Reshaping a nanobody against a fungal EthD domain protein

The surface this nanobody covers is a short, largely helical stretch of an EthD domain-containing protein from Physalacriaceae, where nonpolar side chains lie beside a serine and an exposed aspartate. The starting design also touches the target's C-terminal tail. All structures here are modelled, so every effect on binding is a prediction rather than a measurement.

Target sequence: MATGTIQTDRVRVALFFKRKEGLTLEEFYHHWFEGLSKMLLSSPIFVDNVLKYEQLRIDSEAAAMLKSVGFEPPEQWDGMALLEAESFEKIFAIFQSEEYKTTIGPYEDQFLQRKAAQIFPLKFAVFLDKTESNRPQT

Starting nanobody: QVQLQESGGGLVQAGGSLRLSCAASGYTDRILRTGWYRQAPGKEREFVAAIYLLDTTKYADSVKGRFTISRDNAKNTVYLQMNSLKPEDTAVYYCAARLRYGGGADYWGQGTQVTVSS

Folding the sequences together gives this model.
Amino acid sequence: MATGTIQTDRVRVALFFKRKEGLTLEEFYHHWFEGLSKMLLSSPIFVDNVLKYEQLRIDSEAAAMLKSVGFEPPEQWDGMALLEAESFEKIFAIFQSEEYKTTIGPYEDQFLQRKAAQIFPLKFAVFLDKTESNRPQT
Amino acid sequence: QVQLQESGGGLVQAGGSLRLSCAASGYTDRILRTGWYRQAPGKEREFVAAIYLLDTTKYADSVKGRFTISRDNAKNTVYLQMNSLKPEDTAVYYCAARLRYGGGADYWGQGTQVTVSS
């Protein structure tokens, strides 16, 4: 069995968002989950450059229980995303693209605070993943 | 898994037209992008055209205005209409699919030969 190794052929970017002032969390999730996801998955540069895209929601019930298991509640983020690609250059090219500047970014401004977003370029290692083949091959 | 089968290749004179088909089977509802690539003898495989969700398209500069990619979802088939063919378009044409899940690797067909005679 292989030991854990920092991946050299892939990178990740984690993104943390706050919703635009005046939106409910439900309105934010609708735009983010339904609207942005469709826009990104139909975008040639996004589909060509990104190997993995996940949207992550803080579970408020589980977060409220954190003190009972010895942890502080998380900071107030409304959404998080993970991107995986072969290089940071491929991810950064999306944000520098004409499509992002003219279409995707302006759509994001309708429901999230882009200036408040935090973006973390990451290297990573996988030590355990029992889920790798959980998607059916049928 | 997705299986792809190209058809429609053949011999055509310069200035002529051909329509290639890429029929998909298997997990076709997971396809985000179906593309056409081509490889001439002694050359590297090069991108030709692709179609994405909501029928967004992308073309190599060398084929813009001459080739059109389209899709028939009922038949799970993607087409490449090739007009104003040139001898430089001679190649084996491959279709490839990128799925929504499964690690991002493309699934490739076996290829179909297109030969454009002068």
């Amino acid at each position: 069995m292989a030991t854990g190794t920092i991946q050299t052929d892939r990178v990740r970017v984690a993104l943390f968002f706050k919703r635009k002032e005046g939106l409910t969390l439900e309105e934010f999730y609708h735009h983010w989950f339904e609207g942005l996801s469709k826009m990104l998955l139909s975008s040639p540069i996004f589909v060509d450059n990104v190997l993995k895209y996940e949207q992550l929601r803080i579970d408020s019930e589980a977060a409220a229980m954190l003190k009972s298991v010895g942890f502080e509640p998380p900071e107030q983020w409304d959404g998080m995303a993970l991107l995986e690609a072969e290089s940071f250059e491929k991810i950064f090219a999306i944000f520098q693209s004409e499509e992002y500047k003219t279409t995707i970014g302006p759509y994001e401004d309708q429901f999230l605070q882009r200036k408040a977003a935090q973006i973390f370029p990451l290297k990573f290692a996988v030590f355990l993943d029992k889920t790798e083949s959980n998607r059916p091959q049928t | 898994q997705v299986q792809l089968q190209e058809s429609g290749g053949g011999l055509v004179q310069a200035g002529g037209s051909l329509r290639l088909s890429c029929a998909a089977s298997g997990y076709t509802d997971r396809i985000l992008r179906t593309g056409w690539y081509r490889q001439a003898p002694g050359k590297e495989r090069e991108f030709v055209a692709a179609i994405y969700l909501l029928d967004t398209t992308k073309y190599a500069d060398s084929v813009k205005g001459r080739f059109t990619i389209s899709r028939d979802n009922a038949k799970n088939t993607v087409y490449l209409q090739m007009n104003s063919l040139k001898p430089e378009d001679t190649a084996v044409y491959y279709c490839a699919a990128r799925l929504r899940y499964g690690g991002g690797a493309d699934y490739w067909g076996q290829g179909t030969q297109v030969t454009v005679s002068s």

Numbering runs sequentially along each chain, without an antibody scheme. The binder's CDR1 and CDR2 cover target Leu41, Ser42, Pro44 and Val47, while binder Arg33, Tyr52 and Lys58 converge on target Asp48. Each variant is built from the incumbent, the best design so far, and compared with it.

The first variant combines Y27E and R98E. Binder Tyr27, in CDR1, rests against target Gln137, and Arg98, in CDR3, hydrogen-bonds to the backbone of target Val47 and Asp48. With these mutations, predicted affinity falls. Neither glutamate finds a lasting partner, and the starting design remains the incumbent.

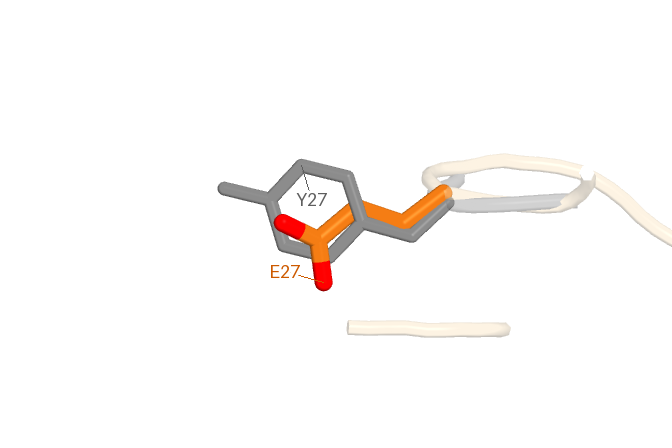
Y27E, with the old binder laid onto the new pose and no target residue near enough to draw; close-ups show old side chains gray, new ones orange and target residues blue. Dashes in these pictures mark polar contacts in a single prediction; the text follows the consensus of the predictions, so the two can differ.

Y27T and R98D replace the same tail-contacting tyrosine and backbone-binding arginine. The binder ends up binding better in the model, and both mutations are kept. Neither new residue holds a contact, but Arg100 in CDR3 now lies against target Leu41, perhaps using the nonpolar stem of its side chain. Since both variants lose the same contacts, those losses alone cannot explain either outcome.

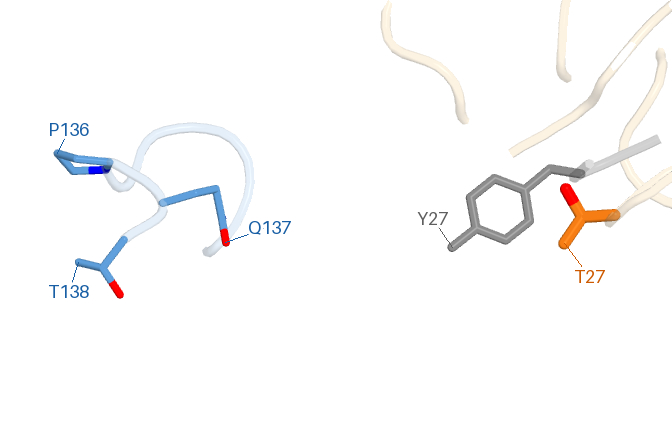
Y27T near target Pro136, Gln137 and Thr138.

Next come T56R and A105K. Binder Thr56, in CDR2, hydrogen-bonds to the backbone of target Ser42 and touches Pro44; Ala105, in CDR3, has no steady contact. Introducing the pair raises predicted affinity, and both are carried forward. The pose shifts, and Arg56 stays against Pro44 while forming a salt bridge with target Glu99. Its length and charge plausibly explain the gain, although Lys105, which has no lasting partner, may contribute indirectly.

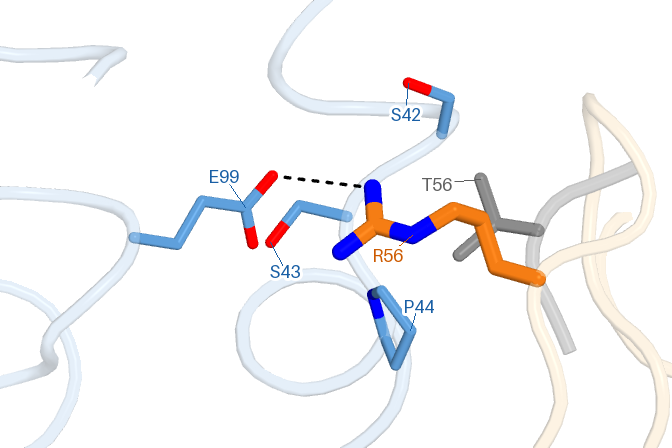
T56R with target Ser42, Ser43, Pro44 and Glu99.

R33A and L53V shorten two binder residues: CDR1 Arg33, salt-bridged to target Asp48, and CDR2 Leu53, which lies against target Leu41 and Ser42. The computed verdict is unfavorable. Ala33 loses the salt bridge and Val53 reaches only Ser42. The missing charge pair is a likely cost, though the two effects cannot be separated.

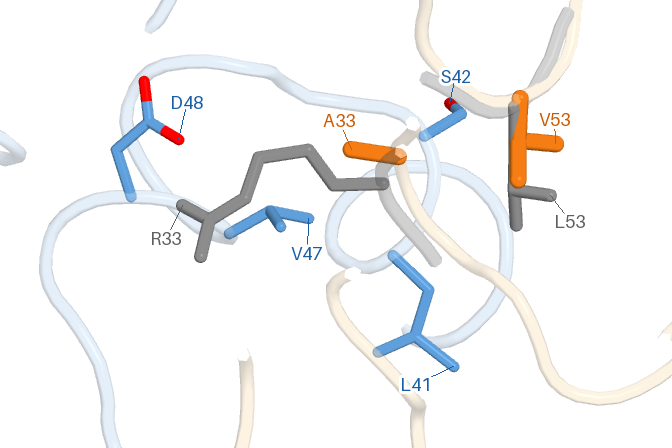
L53V and R33A with target Leu41, Ser42, Val47 and Asp48.

L32P and Y52L alter the middle of the interface. Binder Leu32, in CDR1, touches target Leu41 and Val47; Tyr52, in CDR2, covers target Pro44, Val47 and Asp48 and hydrogen-bonds to the aspartate. With both mutations in place, predicted affinity drops sharply, and the binder cannot be placed reliably. Proline may distort the loop, and leucine lacks tyrosine's hydroxyl.

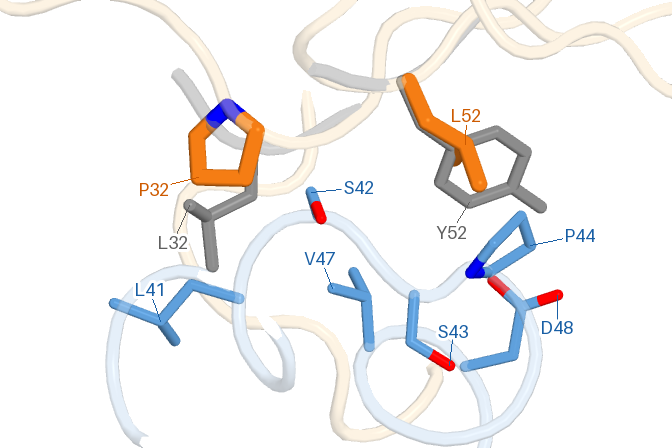
Y52L and L32P, laid onto the earlier pose, with target Leu41 to Pro44, Val47 and Asp48.

L53Y and R100I both replace binder residues touching target Leu41, with Leu53 also meeting Ser42. This variant is expected to bind far worse. Its position on the target is uncertain, so contacts offer no explanation, but a bulky ring and a β-branched side chain may fit poorly around Leu41.

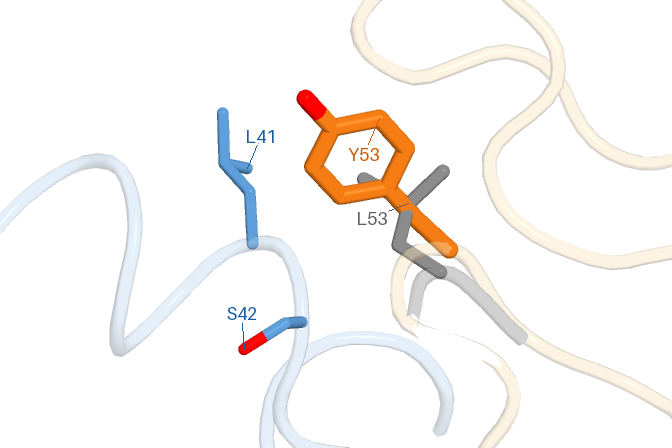
L53Y, laid onto the earlier pose, with target Leu41 and Ser42.

Y52R and L54W change the tyrosine over target Pro44, Val47 and Asp48, and CDR2 Leu54, which meets target Ser42. Introducing them greatly lowers predicted affinity, leaving no dependable pose. Arginine could in principle pair with Asp48, but binder Arg33 and Lys58 already do so, and it may cover the nonpolar patch less well than a ring.

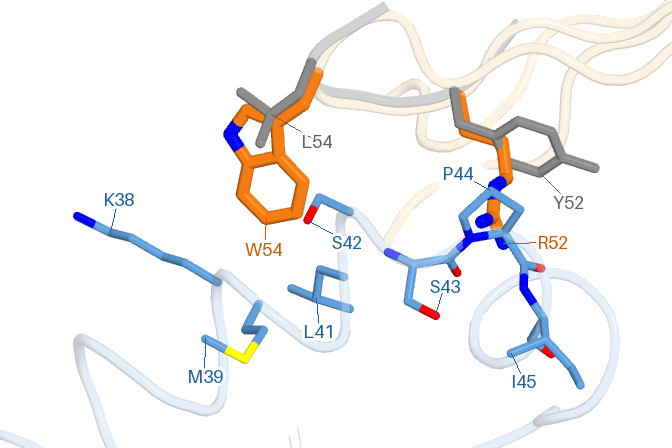
Y52R and L54W, laid onto the earlier pose, with target Lys38, Met39 and Leu41 to Ile45.

R56G and R100L remove two binder arginines, the first touching target Pro44 and Glu99, the second target Leu41. The predicted effect is strongly detrimental, and no convincing complex emerges. Glycine cannot supply the salt bridge, though the leucine may share responsibility.

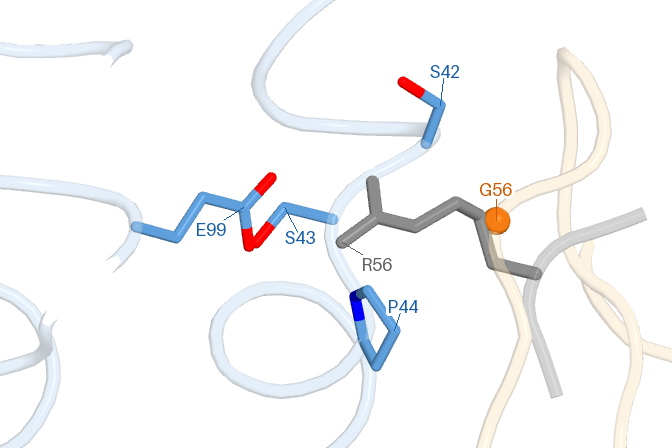
R56G with target Ser42, Ser43, Pro44 and Glu99.

Y52W and L54D revisit the tyrosine bonded to target Asp48 and the leucine beside target Ser42. When they enter the binder, modelled affinity falls steeply and the docking becomes uncertain. Tryptophan is aromatic, but it is larger and places its hydrogen-bond donor differently, while aspartate may be costly to shield from water.

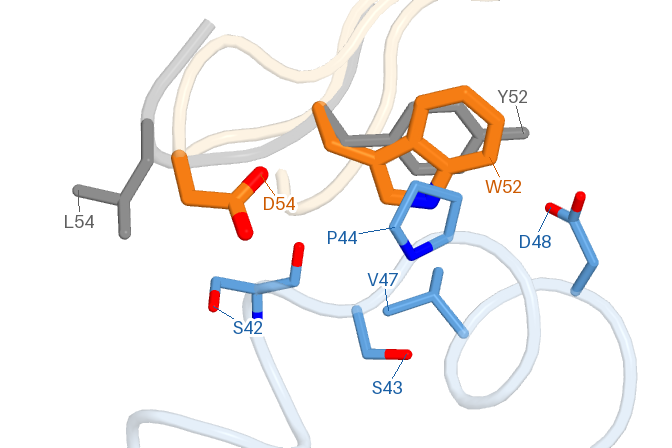
Y52W and L54D, laid onto the earlier pose, with target Ser42 to Pro44, Val47 and Asp48.

Y52R returns with L54F, again replacing the binder's cover over target Pro44, Val47, Asp48 and Ser42. The design ends up binding far worse in the prediction, without a trustworthy pose. A smaller ring at position 54 does not rescue Arg52, which casts suspicion on losing the tyrosine, although either ring might itself be too bulky.

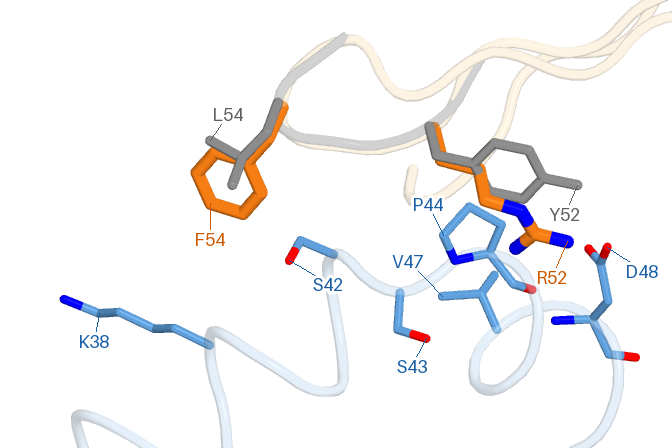
Y52R and L54F, laid onto the earlier pose, with target Lys38, Ser42 to Pro44, Val47 and Asp48.

R30S and R33K both lie in CDR1, where Arg30 has no steady target contact and Arg33 pairs with target Asp48. Introducing them raises predicted affinity, and this variant becomes the incumbent. Lys33 preserves the salt bridge, Ser30 makes no lasting contact, and binder Leu53 loses touch with target Leu41. These contacts do not explain the gain, but the contrast with Ala33 suggests that positive charge matters here more than arginine itself.

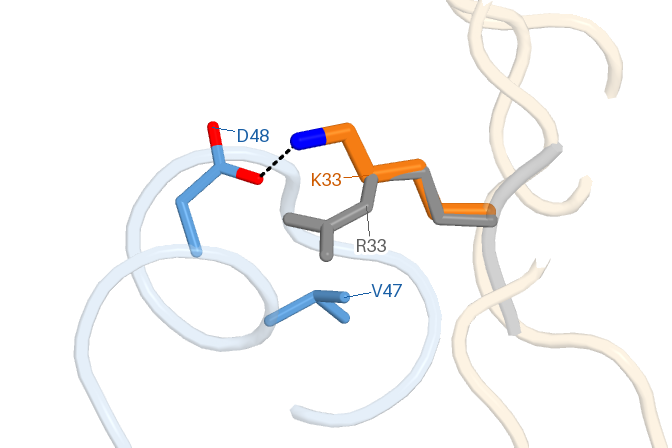
R33K with target Val47 and Asp48.

Y52W is now paired with R56L. Binder Tyr52 still covers target Pro44, Val47 and Asp48; in this incumbent, Arg56 hydrogen-bonds to the target's Ser42 backbone as well as meeting Pro44 and Glu99. The computed verdict is heavily unfavorable, with no reliable binding arrangement. Both replacements offer nonpolar surface, but probably cannot reproduce the polar interactions with the two acidic residues.

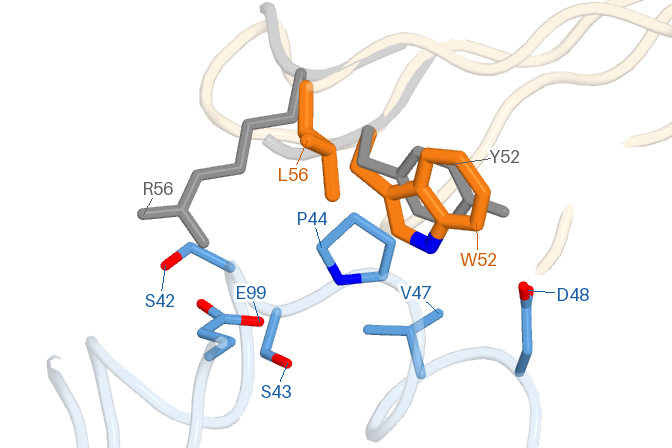
R56L and Y52W, laid onto the earlier pose, with target Ser42 to Pro44, Val47, Asp48 and Glu99.

T28I and R56G change a CDR1 threonine with no steady contact and the arginine spanning target Ser42, Pro44 and Glu99. With this pair, predicted affinity falls a long way. The pose shifts, and neither new residue engages the target. Because Thr28 had no contact to lose, the missing arginine is the likelier cause.

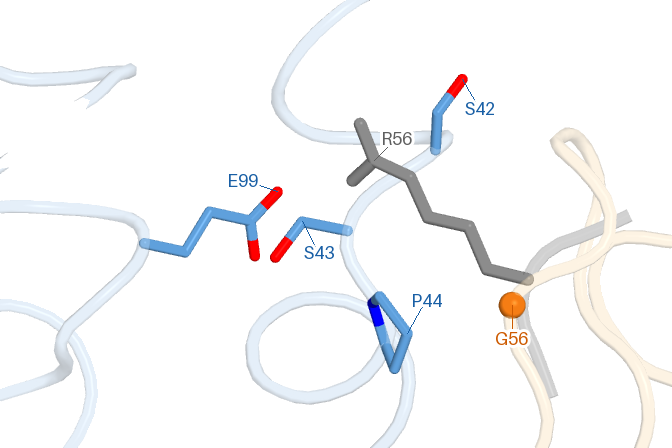
R56G with target Ser42, Ser43, Pro44 and Glu99.

K33W and L54Q replace the lysine paired with target Asp48 and the leucine against target Ser42. The resulting binder is expected to bind much more weakly, and its placement is unresolved. Tryptophan, like alanine earlier, cannot form the salt bridge, and its bulk or the polar glutamine may add to the cost.

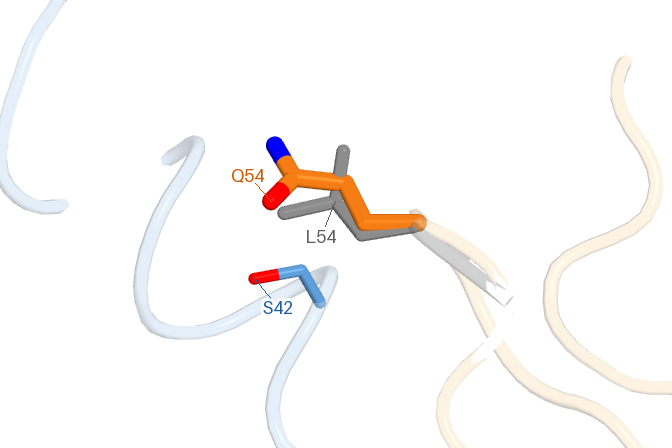
L54Q, laid onto the earlier pose, with target Ser42.

L32M and Y52Q alter the binder residues that together cover target Leu41, Pro44, Val47 and Asp48. Introducing them sharply lowers predicted affinity, and the model settles on no credible pose. Methionine is a fairly conservative replacement, so suspicion falls on glutamine, which can hydrogen-bond but has no broad ring face.

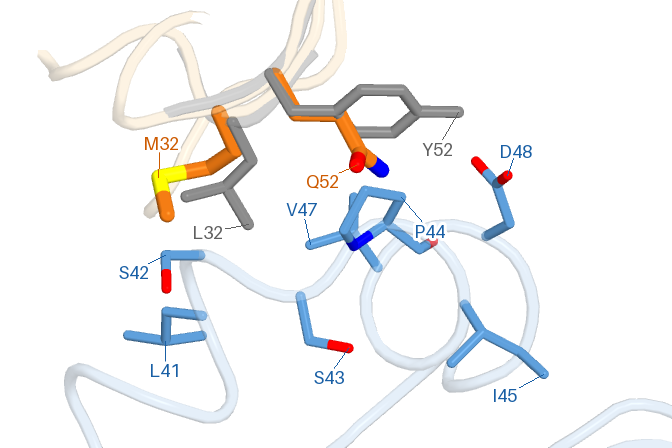
Y52Q and L32M, laid onto the earlier pose, with target Leu41 to Ile45, Val47 and Asp48.

L53W and R56Y put aromatic rings into CDR2, where Leu53 touches target Ser42 and Arg56 engages target Ser42, Pro44 and Glu99. The predicted effect is severely detrimental. In a shifted pose, Trp53 reaches Leu41 and Ser42, and Tyr56 lies against Ser42 and Pro44. The added packing apparently cannot make up for the lost salt bridge and backbone hydrogen bond.

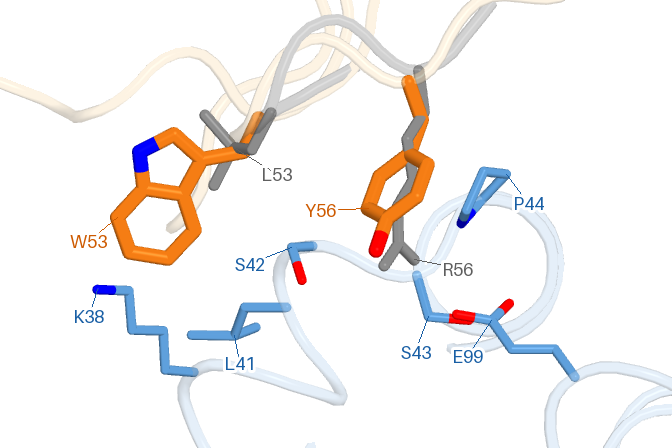
R56Y and L53W with target Lys38, Leu41 to Pro44 and Glu99.

The best design overall carries Y27T, R30S, R33K, T56R, R98D and A105K. It is predicted to bind far better than the start, through a confidently modelled interface that no longer involves the target's tail.

Final nanobody: QVQLQESGGGLVQAGGSLRLSCAASGTTDSILKTGWYRQAPGKEREFVAAIYLLDRTKYADSVKGRFTISRDNAKNTVYLQMNSLKPEDTAVYYCAADLRYGGGKDYWGQGTQVTVSS

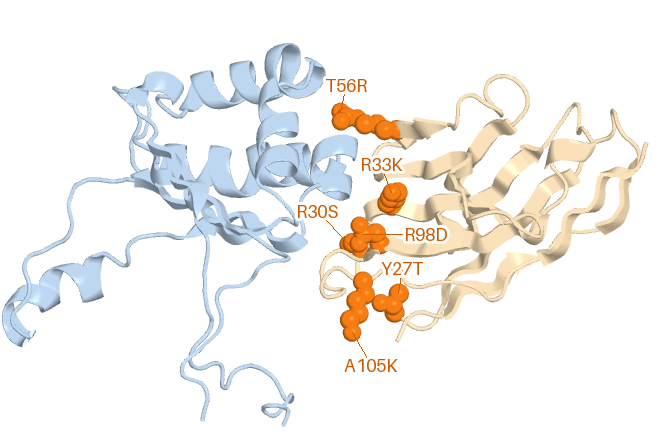
The final complex, with the target pale blue, the binder pale orange and side chains that differ from the start as orange spheres.

The predictions favor a binder that covers the target's small nonpolar patch and brings positive charge to the acids beside it. Binder Tyr52 is central, offering a ring to target Pro44 and Val47 and a hydrogen bond to Asp48. Lysine or arginine at binder position 33 pairs with Asp48, as does the untested Lys58, while Arg56 spans target Ser42, Pro44 and Glu99. Leucines at binder positions 32, 53 and 54, together with Arg100, complete the cover over target Leu41, Ser42 and Val47.

Mutations always came in pairs, so individual preferences remain inferences. With that caution, the predictions argue against replacing Tyr52 or Arg100, removing the positive charge at binder positions 33 or 56, or putting large rings at 53 or 54.